# A Nanobody on the Nonpolar Strands of a Deazaflavin-Dependent Oxidoreductase

## The two chains and the site

Target, a nitroreductase family deazaflavin-dependent oxidoreductase from *Fodinicola feengrottensis* (possibly one domain of it): MTSARTTARSRVDPFKGAPLVLVHHVGAKSGKERIAPLAYDIDGDNVIIIASKGGTPENPAWFHNLVANPDTKIELGPDVIEVTAEPLTEGEERARLYQQMADKMPNFHEYQKNTDRLIPVVVLHRK

Starting binder, a nanobody: QVQLVESGGGLVQAGGSLRLSCAASGFIFGILAAWWYRQAPGKEREWVAAILVEESLTWYADSVKGRFTISRDNAKNTVYLQMNSLKPEDTAVYYCNVLLKLGPVTLRDYWGQGTQVTVSA

This is the structural model for those sequences.
């Protein structure tokens, strides 16, 4: 089966389209591997993803899975990258990165308004 | 075998509307994301719109923002591009690209064959 790597590359337009990363995560209860296709941002060498789930009241399953199993891999364009996930559930760094992404994708401003939870940011550190 | 069928193109006068469809069939678990692109004669292909289904995120090129709407019908495994207030400069072959879930860790993208949209003055 062809990996999703080619797919992510073909969707990423560095000047126009929505950036897409494929995040591998392992079910905290089931142990089964899953892939989440997510919008992302860059901060230095780190890949940034947001646990918004469209502003719904609960964090997405992939967030809980990354907290439980933070060492994983992502597919970014043609590259498969090993990462360690660092969840940011509060604080100034979370707020800075959330704002940075919301400035590029205004939907994230609306998501935060739609929920009482403080939406986590996850920093994916390259190994 | 997965099949992807585009439809909805044609000839329309300026100011008119068209709805393009991109329907996936076969053994699939759903659409995860989709993009529309277009290519006018003598020009490079350009991105038009995108949708990330689970995050409910949509994006548009500046040239179509406010006039075009990307959407989907999960039950029909179909993505749409509603094109309103069409202009002659929207004339192009339109292509859909969809990311399909074929299994828990099996994702694959497919391209449509293209559909012609012609907007007369």
């Amino acid at each position: 089966m062809t990996s999703a790597r080619t797919t992510a590359r073909s969707r990423v337009d560095p000047f126009k389209g929505a950036p897409l990363v494929l995040v591998h995560h392992v079910g905290a209860k089931s142990g089964k591997e899953r892939i989440a296709p997510l919008a992302y941002d860059i901060d230095g060498d780190n890949v940034i993803i947001i646990a918004s789930k469209g502003g719904t009241p609960e964090n997405p399953a992939w967030f809980h899975n990354l907290v439980a199993n933070p060492d994983t891999k992502i597919e970014l364009g043609p590259d498969v990258i090993e990462v360690t996930a660092e969840p940011l559930t509060e604080g100034e760094e979370r707020a800075r990165l959330y704002q940075q992404m919301a400035d590029k994708m205004p939907n994230f401003h609306e998501y935060q308004k739609n929920t009482d939870r403080l939406i986590p940011v996850v920093v994916l550190h390259r190994k | 075998q997965v099949q992807l069928v585009e439809s909805g193109g044609g000839l329309v006068q300026a100011g008119g509307s068209l709805r393009l469809s991109c329907a996936a069939s076969g053994f699939i678990f759903g659409i995860l994301a989709a993009w529309w692109y277009r290519q006018a004669p003598g020009k490079e292909r350009e991105w038009v719109a995108a949708i990330l289904v689970e995050e409910s995120l949509t994006w548009y090129a500046d040239s179509v923002k406010g006039r075009f709407t990307i959407s989907r019908d999960n039950a029909k495994n179909t993505v749409y591009l509603q094109m309103n207030s069409l202009k002659p400069e929207d004339t192009a072959v339109y292509y859909c690209n969809v990311l399909l879930k074929l299994g828990p860790v099996t994702l694959r993208d497919y391209w449509g064959q293209g559909t012609q949209v012609t907007v007369s003055a």

Residues are numbered sequentially along each chain, not by an antibody scheme. Structures and outcomes alike are computed, not measured: each effect reported here rests on an interface score from a structure prediction model.

The target's site centers on nonpolar strand residues, L20, L22, I35, P37, L38 and A39. To one side lies the loop around K16, G17 and A18; to another, the helix carrying N107, F108 and Y111. Arginines add positive charge nearby.

In the starting model, the binder's CDR2 does much of the work. Its L52 covers L20, P37, L38 and A39, its L57 lies against the helix, and its W59 reaches A18, A39 and M105. From CDR1, L32 meets P37 and W35 meets L20 and R11. From CDR3, L107 sits on L22 and I35, while D109 forms a salt bridge with R11. This design is the first incumbent.

## CDR2 on the strands and the helix

The first variant is L52P + L102M, and it is far inferior by the score. L52 lies in CDR2 against the target's L20, P37, L38 and A39; P52 holds none of them. Residue 102, in CDR3, has no lasting contact before or after. Nearby, E55 loses L38 and S56 loses its backbone hydrogen bond to Y111. The smaller proline probably fills the nonpolar surface poorly, though the pair was tested only together. The incumbent stays.

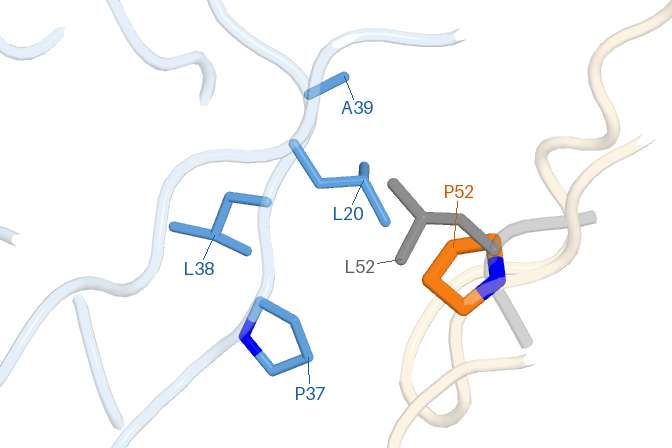
Close-up of L52P, with the old side chain in gray, the new one in orange and the target's L20, P37, L38 and A39 in blue. The close-ups each come from a single predicted structure, whose polar contacts are dashed; the text follows the consensus of the predictions, so the two can differ.

Next comes E54Y + S56R, also in CDR2. This variant is superior by the score. E54 has no lasting contact, whereas Y54 rests against the target's L38, K53 and W62. R56 keeps the backbone hydrogen bond to Y111 that S56 made, and its side chain adds contact with G54 and a hydrogen bond to that residue's backbone. An aromatic ring likely suits L38 and W62 better than a carboxylate does, but the two changes share the credit. Both are carried forward in the new incumbent.

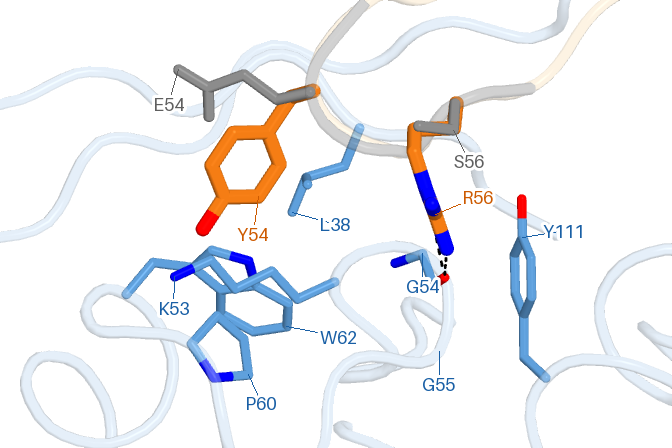
Close-up of E54Y and S56R with the target's L38, K53, G54, G55, P60, W62 and Y111.

L57P + D109E pairs a CDR2 change with one in CDR3. By the score, the variant is far inferior to the incumbent. L57 lies against the target's N107, F108 and Y111; P57 only grazes N107 and Y111. At 109, a backbone hydrogen bond to T6 gives way to a salt bridge between E109 and R9. The pose moves, and Y54 loses L38, K53 and W62. The added salt bridge evidently doesn't make up for the lost packing, but the two changes can't be separated. Neither is kept.

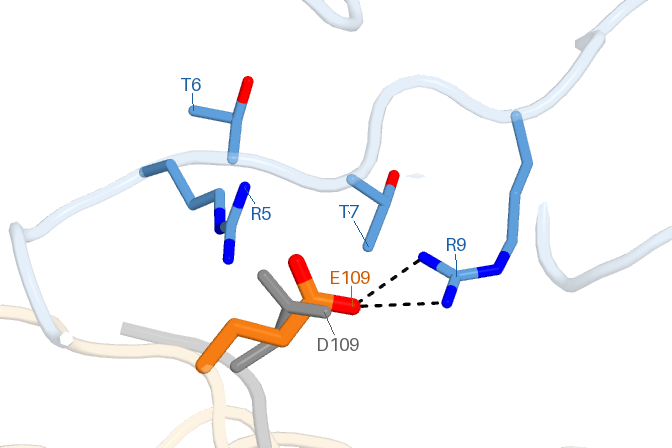
Close-up of D109E with the target's R5, T6, T7 and R9.

## CDR3 over L20, and the CDR2 tip

L99Y is a single change in CDR3, and its score is inferior. L99 lightly touches the target's L20, L22 and P37, while Y99 makes firmer contact with L20 alone. The pose shifts as well, and L52 loses L38. The bulkier, more polar side chain may disturb its surroundings more than its own contact repays. L99 remains in the incumbent.

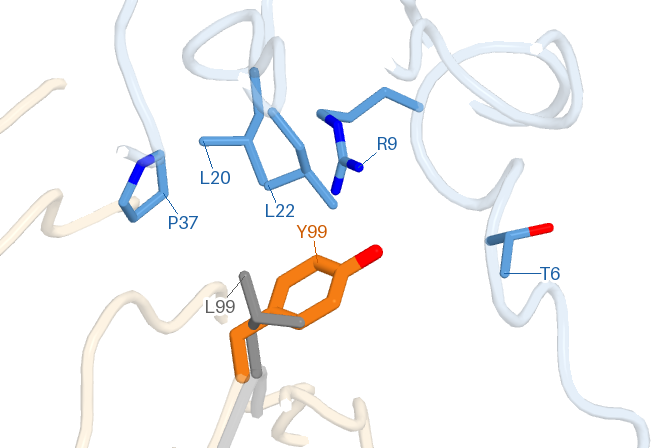
Close-up of L99Y with the target's T6, R9, L20, L22 and P37.

In Y54D + E55D, two neighboring CDR2 side chains become aspartate. The variant is inferior by the score. Y54's contacts with the target's L38, K53 and W62 shrink to a light touch on K53. E55 contacts L38, and its side chain hydrogen-bonds to the backbone of A39; D55 does neither, keeping only the backbone hydrogen bond to Y111. Aspartate is short and charged, so it probably offers these nonpolar neighbors little. The incumbent is unchanged.

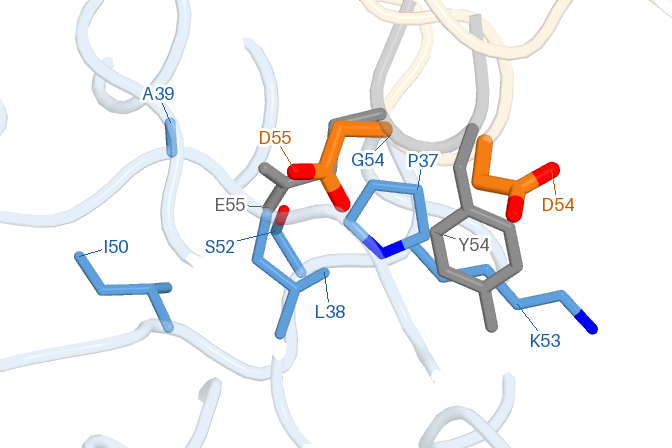
Close-up of Y54D and E55D with the target's P37, L38, A39, I50, S52, K53 and G54.

## From the A18 loop to the 107–111 helix

W35L + A50E + R56I + L57V spreads four changes over CDR1 and CDR2, and it is far inferior by the score. W35 leaves L20, and L35 finds no lasting replacement. A50 gives up A18 for a salt bridge between E50 and R11. I56 loses both side-chain interactions with G54 and meets K53 instead, while V57 keeps N107 and Y111 but not F108. The pose moves; Y54 gains A36 and P37 but loses K53, L99 gains P37, L52 loses L38 and W59 loses P19. The new charge pair seems not to offset the lost contacts, and no single change can be blamed.

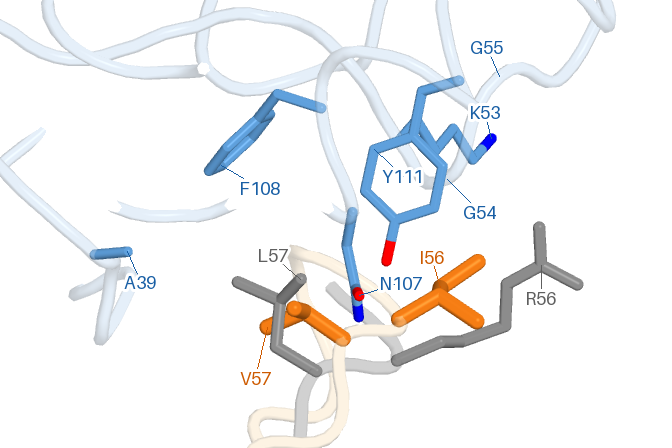
Close-up of R56I and L57V with the target's A39, K53, G54, G55, N107, F108 and Y111.

The variant L57F + T106Q scores as inferior. F57 keeps N107 on the target's helix but trades F108 and Y111 for A39 and M105. In CDR3, T106's light touch on S3 disappears with Q106. W59 gains G17, yet L52 loses L38. The larger phenylalanine probably can't occupy leucine's place, though T106Q may contribute. The incumbent keeps L57 and T106.

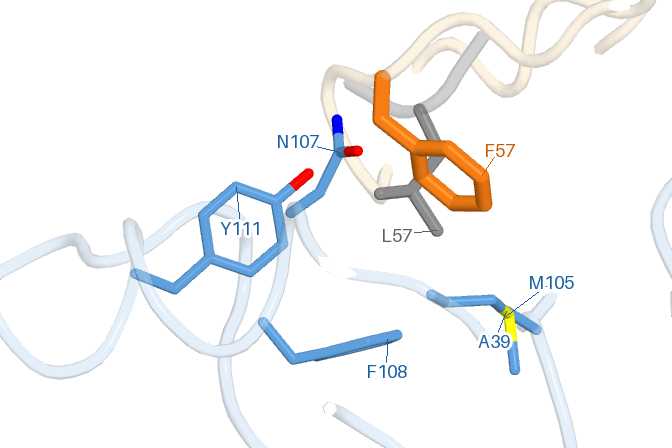
Close-up of L57F with the target's A39, M105, N107, F108 and Y111.

W35L + A50S + R56N + W59H also combines CDR1 and CDR2 changes; by the score, it is inferior. L35 meets the target's F15 instead of L20, and S50 grazes P19 instead of resting on A18. N56 retains the backbone hydrogen bond to Y111 but loses G54. H59 keeps P19 and gives up A18 and A39. The pose shifts: Y37 gains a side-chain hydrogen bond to the backbone of P14, E44 gains a salt bridge with K16, and W47 exchanges K16 for A18. Histidine is smaller and more polar than tryptophan, which may explain part of the loss. None of the four is adopted.

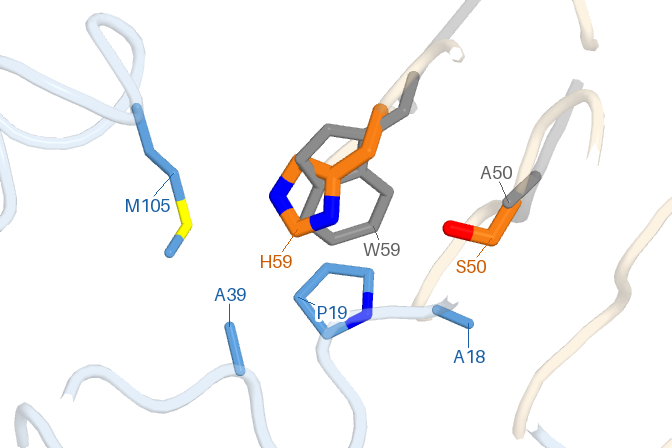
Close-up of A50S and W59H with the target's A18, P19, A39 and M105.

## CDR3 beside I35, and the helix contacts

Y54E + L107A is on a par with the incumbent by the score. E54 only skims the target's P37 and K53, in place of Y54's broader contact with L38, K53 and W62. A107 lightly touches I35, where L107 also covers L22. The pose moves, L52 loses L38, and W35's side chain gains a hydrogen bond to the backbone of A18. That bond may compensate in part, but the contacts don't really explain why so much loss costs so little. The incumbent stays in place.

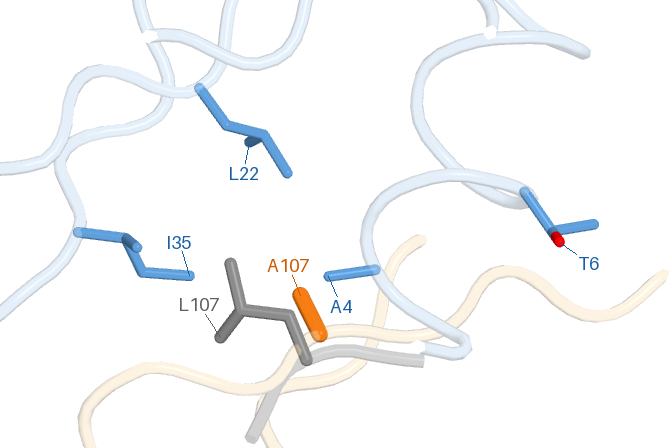
Close-up of L107A with the target's A4, T6, L22 and I35.

L57V + D109E joins a shorter CDR2 side chain to a longer CDR3 acid. The score marks this variant as inferior. V57 still meets the target's N107 and F108 but loses Y111. E109 grazes T6 and T7, and the backbone hydrogen bond from 109 to T6 is gone. Y54 also loses W62. Valine's shorter reach is a plausible part of the cause, though the pair leaves the blame shared. L57 and D109 remain.

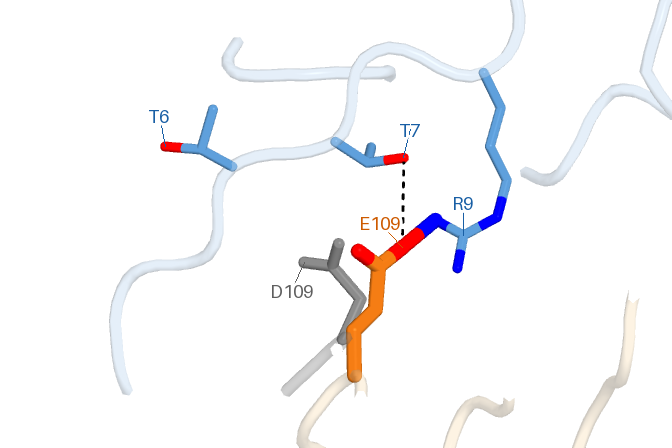
Close-up of D109E with the target's T6, T7 and R9.

A50P + L57Q changes two CDR2 positions, with an inferior result by the score. P50 still rests on the target's A18, but Q57 keeps only Y111 of L57's three helix contacts. Y54 loses L38. E55's side chain trades its hydrogen bond to the A39 backbone for bonds to the K53 backbone and to W62, while its own backbone bonds to that of G54 instead of Y111. A polar amide is probably a poorer match than leucine for the helix surface, but A50P could also matter. Neither change is carried forward.

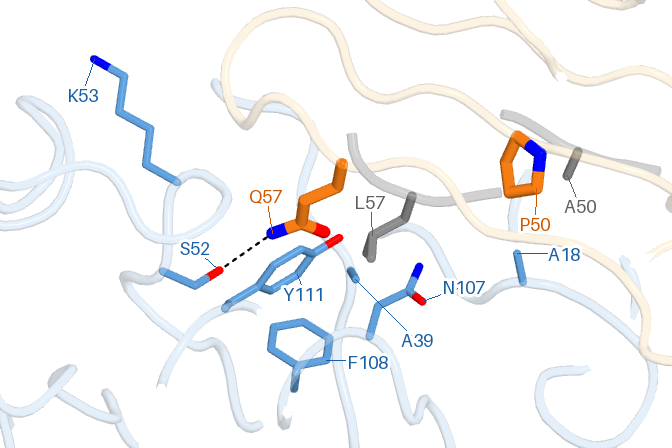
Close-up of A50P and L57Q with the target's A18, A39, S52, K53, N107, F108 and Y111.

W35D + L57Y + W59M + V105Y reaches across all three CDRs, and by the score it is far inferior. D35 swaps W35's contact with the target's L20 for a salt bridge with R9. Y57 meets M105 and N107 but not F108 or Y111, and M59 loses A39 while keeping A18 and P19. Y105 still contacts E33, as V105 does. N97 gains a hydrogen bond to R9; L52 loses L38 and Y54 loses K53. Here too, added charge pairing probably fails to repay lost nonpolar contact. The incumbent retains all four residues.

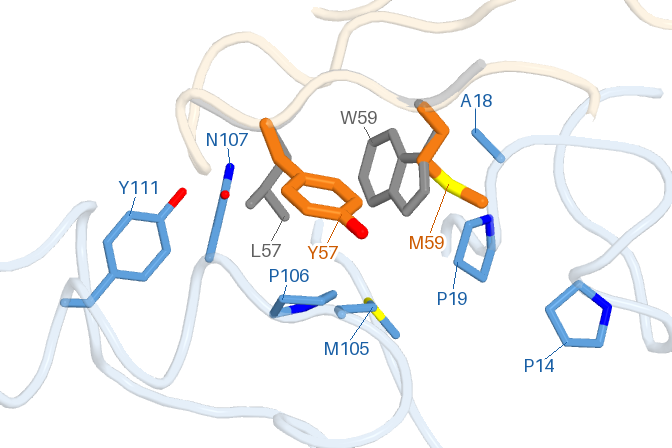
Close-up of L57Y and W59M with the target's P14, A18, P19, M105, P106, N107 and Y111.

L107V stands alone in CDR3, and its score is level with the incumbent's. L107 sits firmly on the target's L22 and I35; V107 touches them only lightly, along with T2 and S3. Valine is smaller but still nonpolar, which may be why the change is tolerated. With no gain, L107 stays.

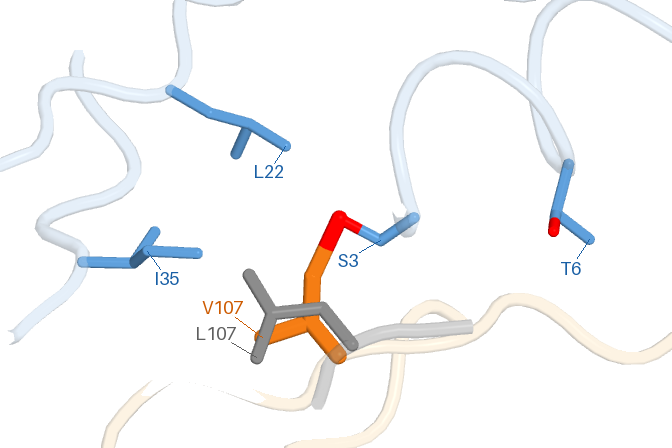
Close-up of L107V with the target's S3, T6, L22 and I35.

## Strand coverage and the backbone of the 50s

L52M + W59Y alters two large nonpolar CDR2 residues. By the score, the variant is inferior. M52 keeps the target's L20 and adds A18, but loses P37, L38 and A39. Y59 keeps A18 and gains M105, at the expense of P19 and A39. Elsewhere, W35's side chain gains a hydrogen bond to the A18 backbone and L99 gains P37. Being nonpolar is apparently not enough at 52, where shape may matter too, but W59Y clouds the reading. Both original residues are kept.

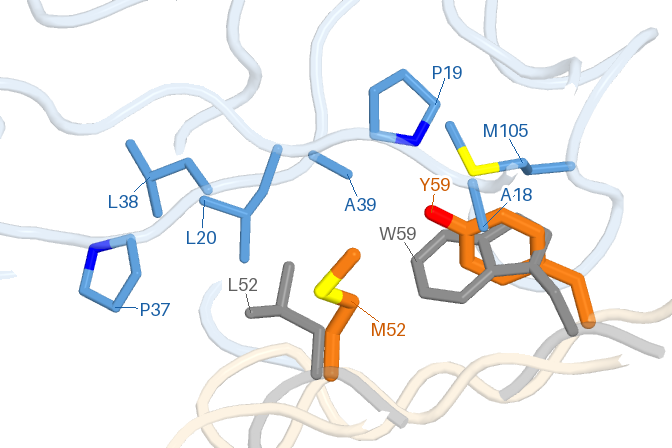
Close-up of L52M and W59Y with the target's A18, P19, L20, P37, L38, A39 and M105.

In L52D + R56H + P104L + L107T, changes in CDR2 and CDR3 come together, and the variant is far inferior by the score. D52 retains only L20 of L52's four target contacts. H56 loses R56's interactions with G54 and Y111, L104 loses a light touch on E33, R34 and I35, and T107 merely grazes I35. The pose shifts: A33 gains P37, W35 gains L22 and W47 trades K16 for A18, while L32 loses P37 and Y54 loses L38. A charged aspartate is likely a poor fit for the nonpolar strands, though four changes share the loss. The incumbent holds.

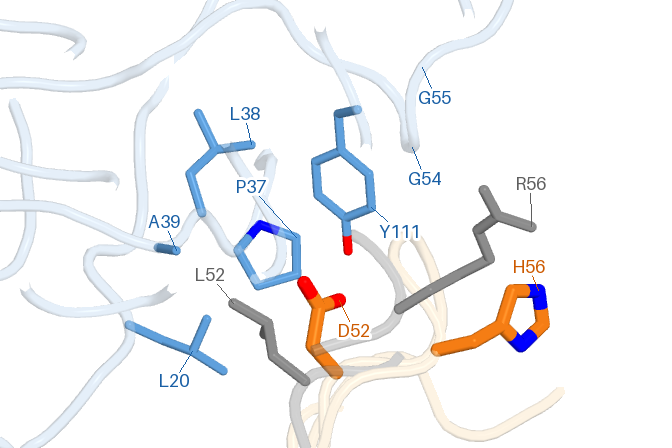
Close-up of L52D and R56H with the target's L20, P37, L38, A39, G54, G55 and Y111.

E55Q is a single change in CDR2, and it proves superior by the score. Q55 keeps E55's contact with the target's L38, its side-chain hydrogen bond to the A39 backbone and its backbone hydrogen bond to Y111. The new side chain also hydrogen-bonds to the backbones of I50 and S52. Elsewhere, R56 gains a backbone hydrogen bond to N107 and D109 a hydrogen bond to T7. A neutral amide of nearly the same size probably suits this stretch of backbone better than a charged acid. Q55 joins the incumbent.

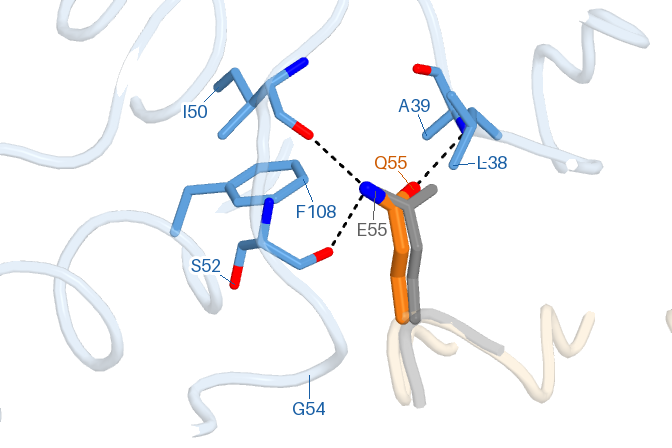
Close-up of E55Q with the target's L38, A39, I50, S52, G54 and F108.

W35N + A50Q + Q55L + R56A is far inferior by the score. N35 only grazes the target's P14, F15 and A18, where W35 rests on A18 and L20. Q50 replaces A50's contact with A18 by light touches on F15, A18, P19 and L20. L55 meets K53 but loses L38 and every hydrogen bond Q55 makes, and A56 loses all of R56's interactions. The pose shifts, Y37 gains P14, W47 loses K16 and Y54 loses K53 and W62. Leucine's side chain can't hydrogen-bond, a likely part of the cost at 55. The incumbent is retained.

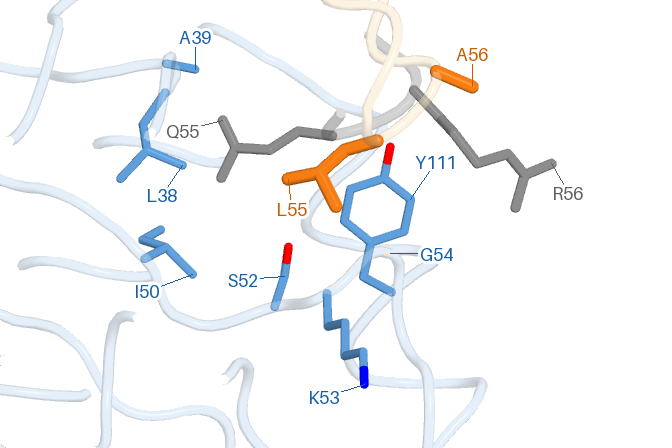
Close-up of Q55L and R56A with the target's L38, A39, I50, S52, K53, G54 and Y111.

## CDR3 at L22 and I35, with changes off the interface

A34D + V53L + K101L + L107P touches all three CDRs. By the score, this variant is superior. Residues 34 and 53 have no lasting target contact before or after. K101 has none either, while L101 lightly touches I35. P107 keeps L107's contact with L22 and I35. The pose shifts, bringing L32 onto L22, W35 onto R9 and Y54 onto P37. Those gains may help, but the contacts don't show which change brings them about. All four are carried forward.

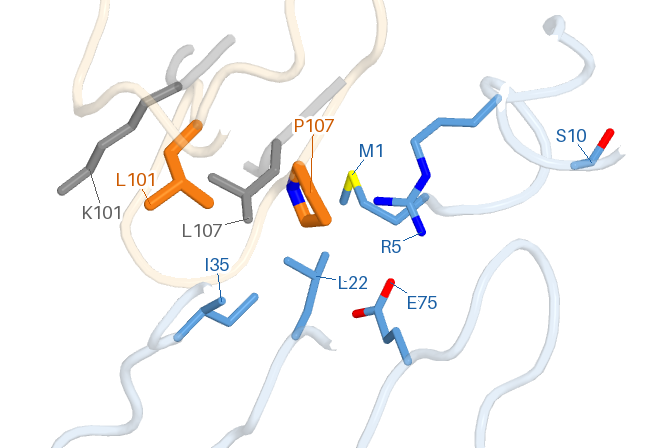
Close-up of K101L and L107P with the target's M1, R5, S10, L22, I35 and E75.

This is the best design overall, far superior to the starting binder by the score, with a confidently predicted interface.

Final binder: QVQLVESGGGLVQAGGSLRLSCAASGFIFGILADWWYRQAPGKEREWVAAILLYQRLTWYADSVKGRFTISRDNAKNTVYLQMNSLKPEDTAVYYCNVLLLLGPVTPRDYWGQGTQVTVSA

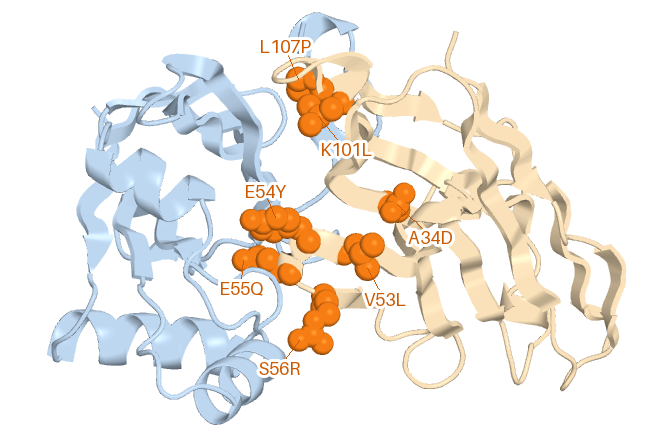
The whole final complex, with the target in pale blue, the binder in pale orange and the side chains that differ from the start shown as orange spheres.

## What this target wants from a binder

The predictions favor a binder that covers the target's nonpolar strands closely and ties its CDR2 to the neighboring backbone.

L52 is central: proline, methionine and aspartate there all appear in inferior variants, though never alone. Leucine at 57 likewise outlasts proline, valine, phenylalanine, glutamine and tyrosine, always in combinations. W35 and W59 are best left as broad aromatic residues, since every variant that replaces either one is inferior. L99 is the clearer case, because tyrosine is inferior there on its own.

The firmest lesson on polarity is at 55, where glutamine alone improves on glutamate by the score and reaches the backbones of A39, I50 and S52. Arginine at 56 and tyrosine at 54 arrive together in a superior variant. Later replacements of R56 all fall in inferior combinations, but Y54E + L107A holds level, so the need for tyrosine is less certain.

Position 107 is more forgiving. Valine is level alone, alanine is level in a pair, and proline belongs to a superior group; threonine appears only in a far inferior one.

What to avoid is trading nonpolar cover for charge. New salt bridges from E50, D35 and E109 all come in far inferior variants. A well-placed acid can still serve, as D109 does in the final model by pairing with R9.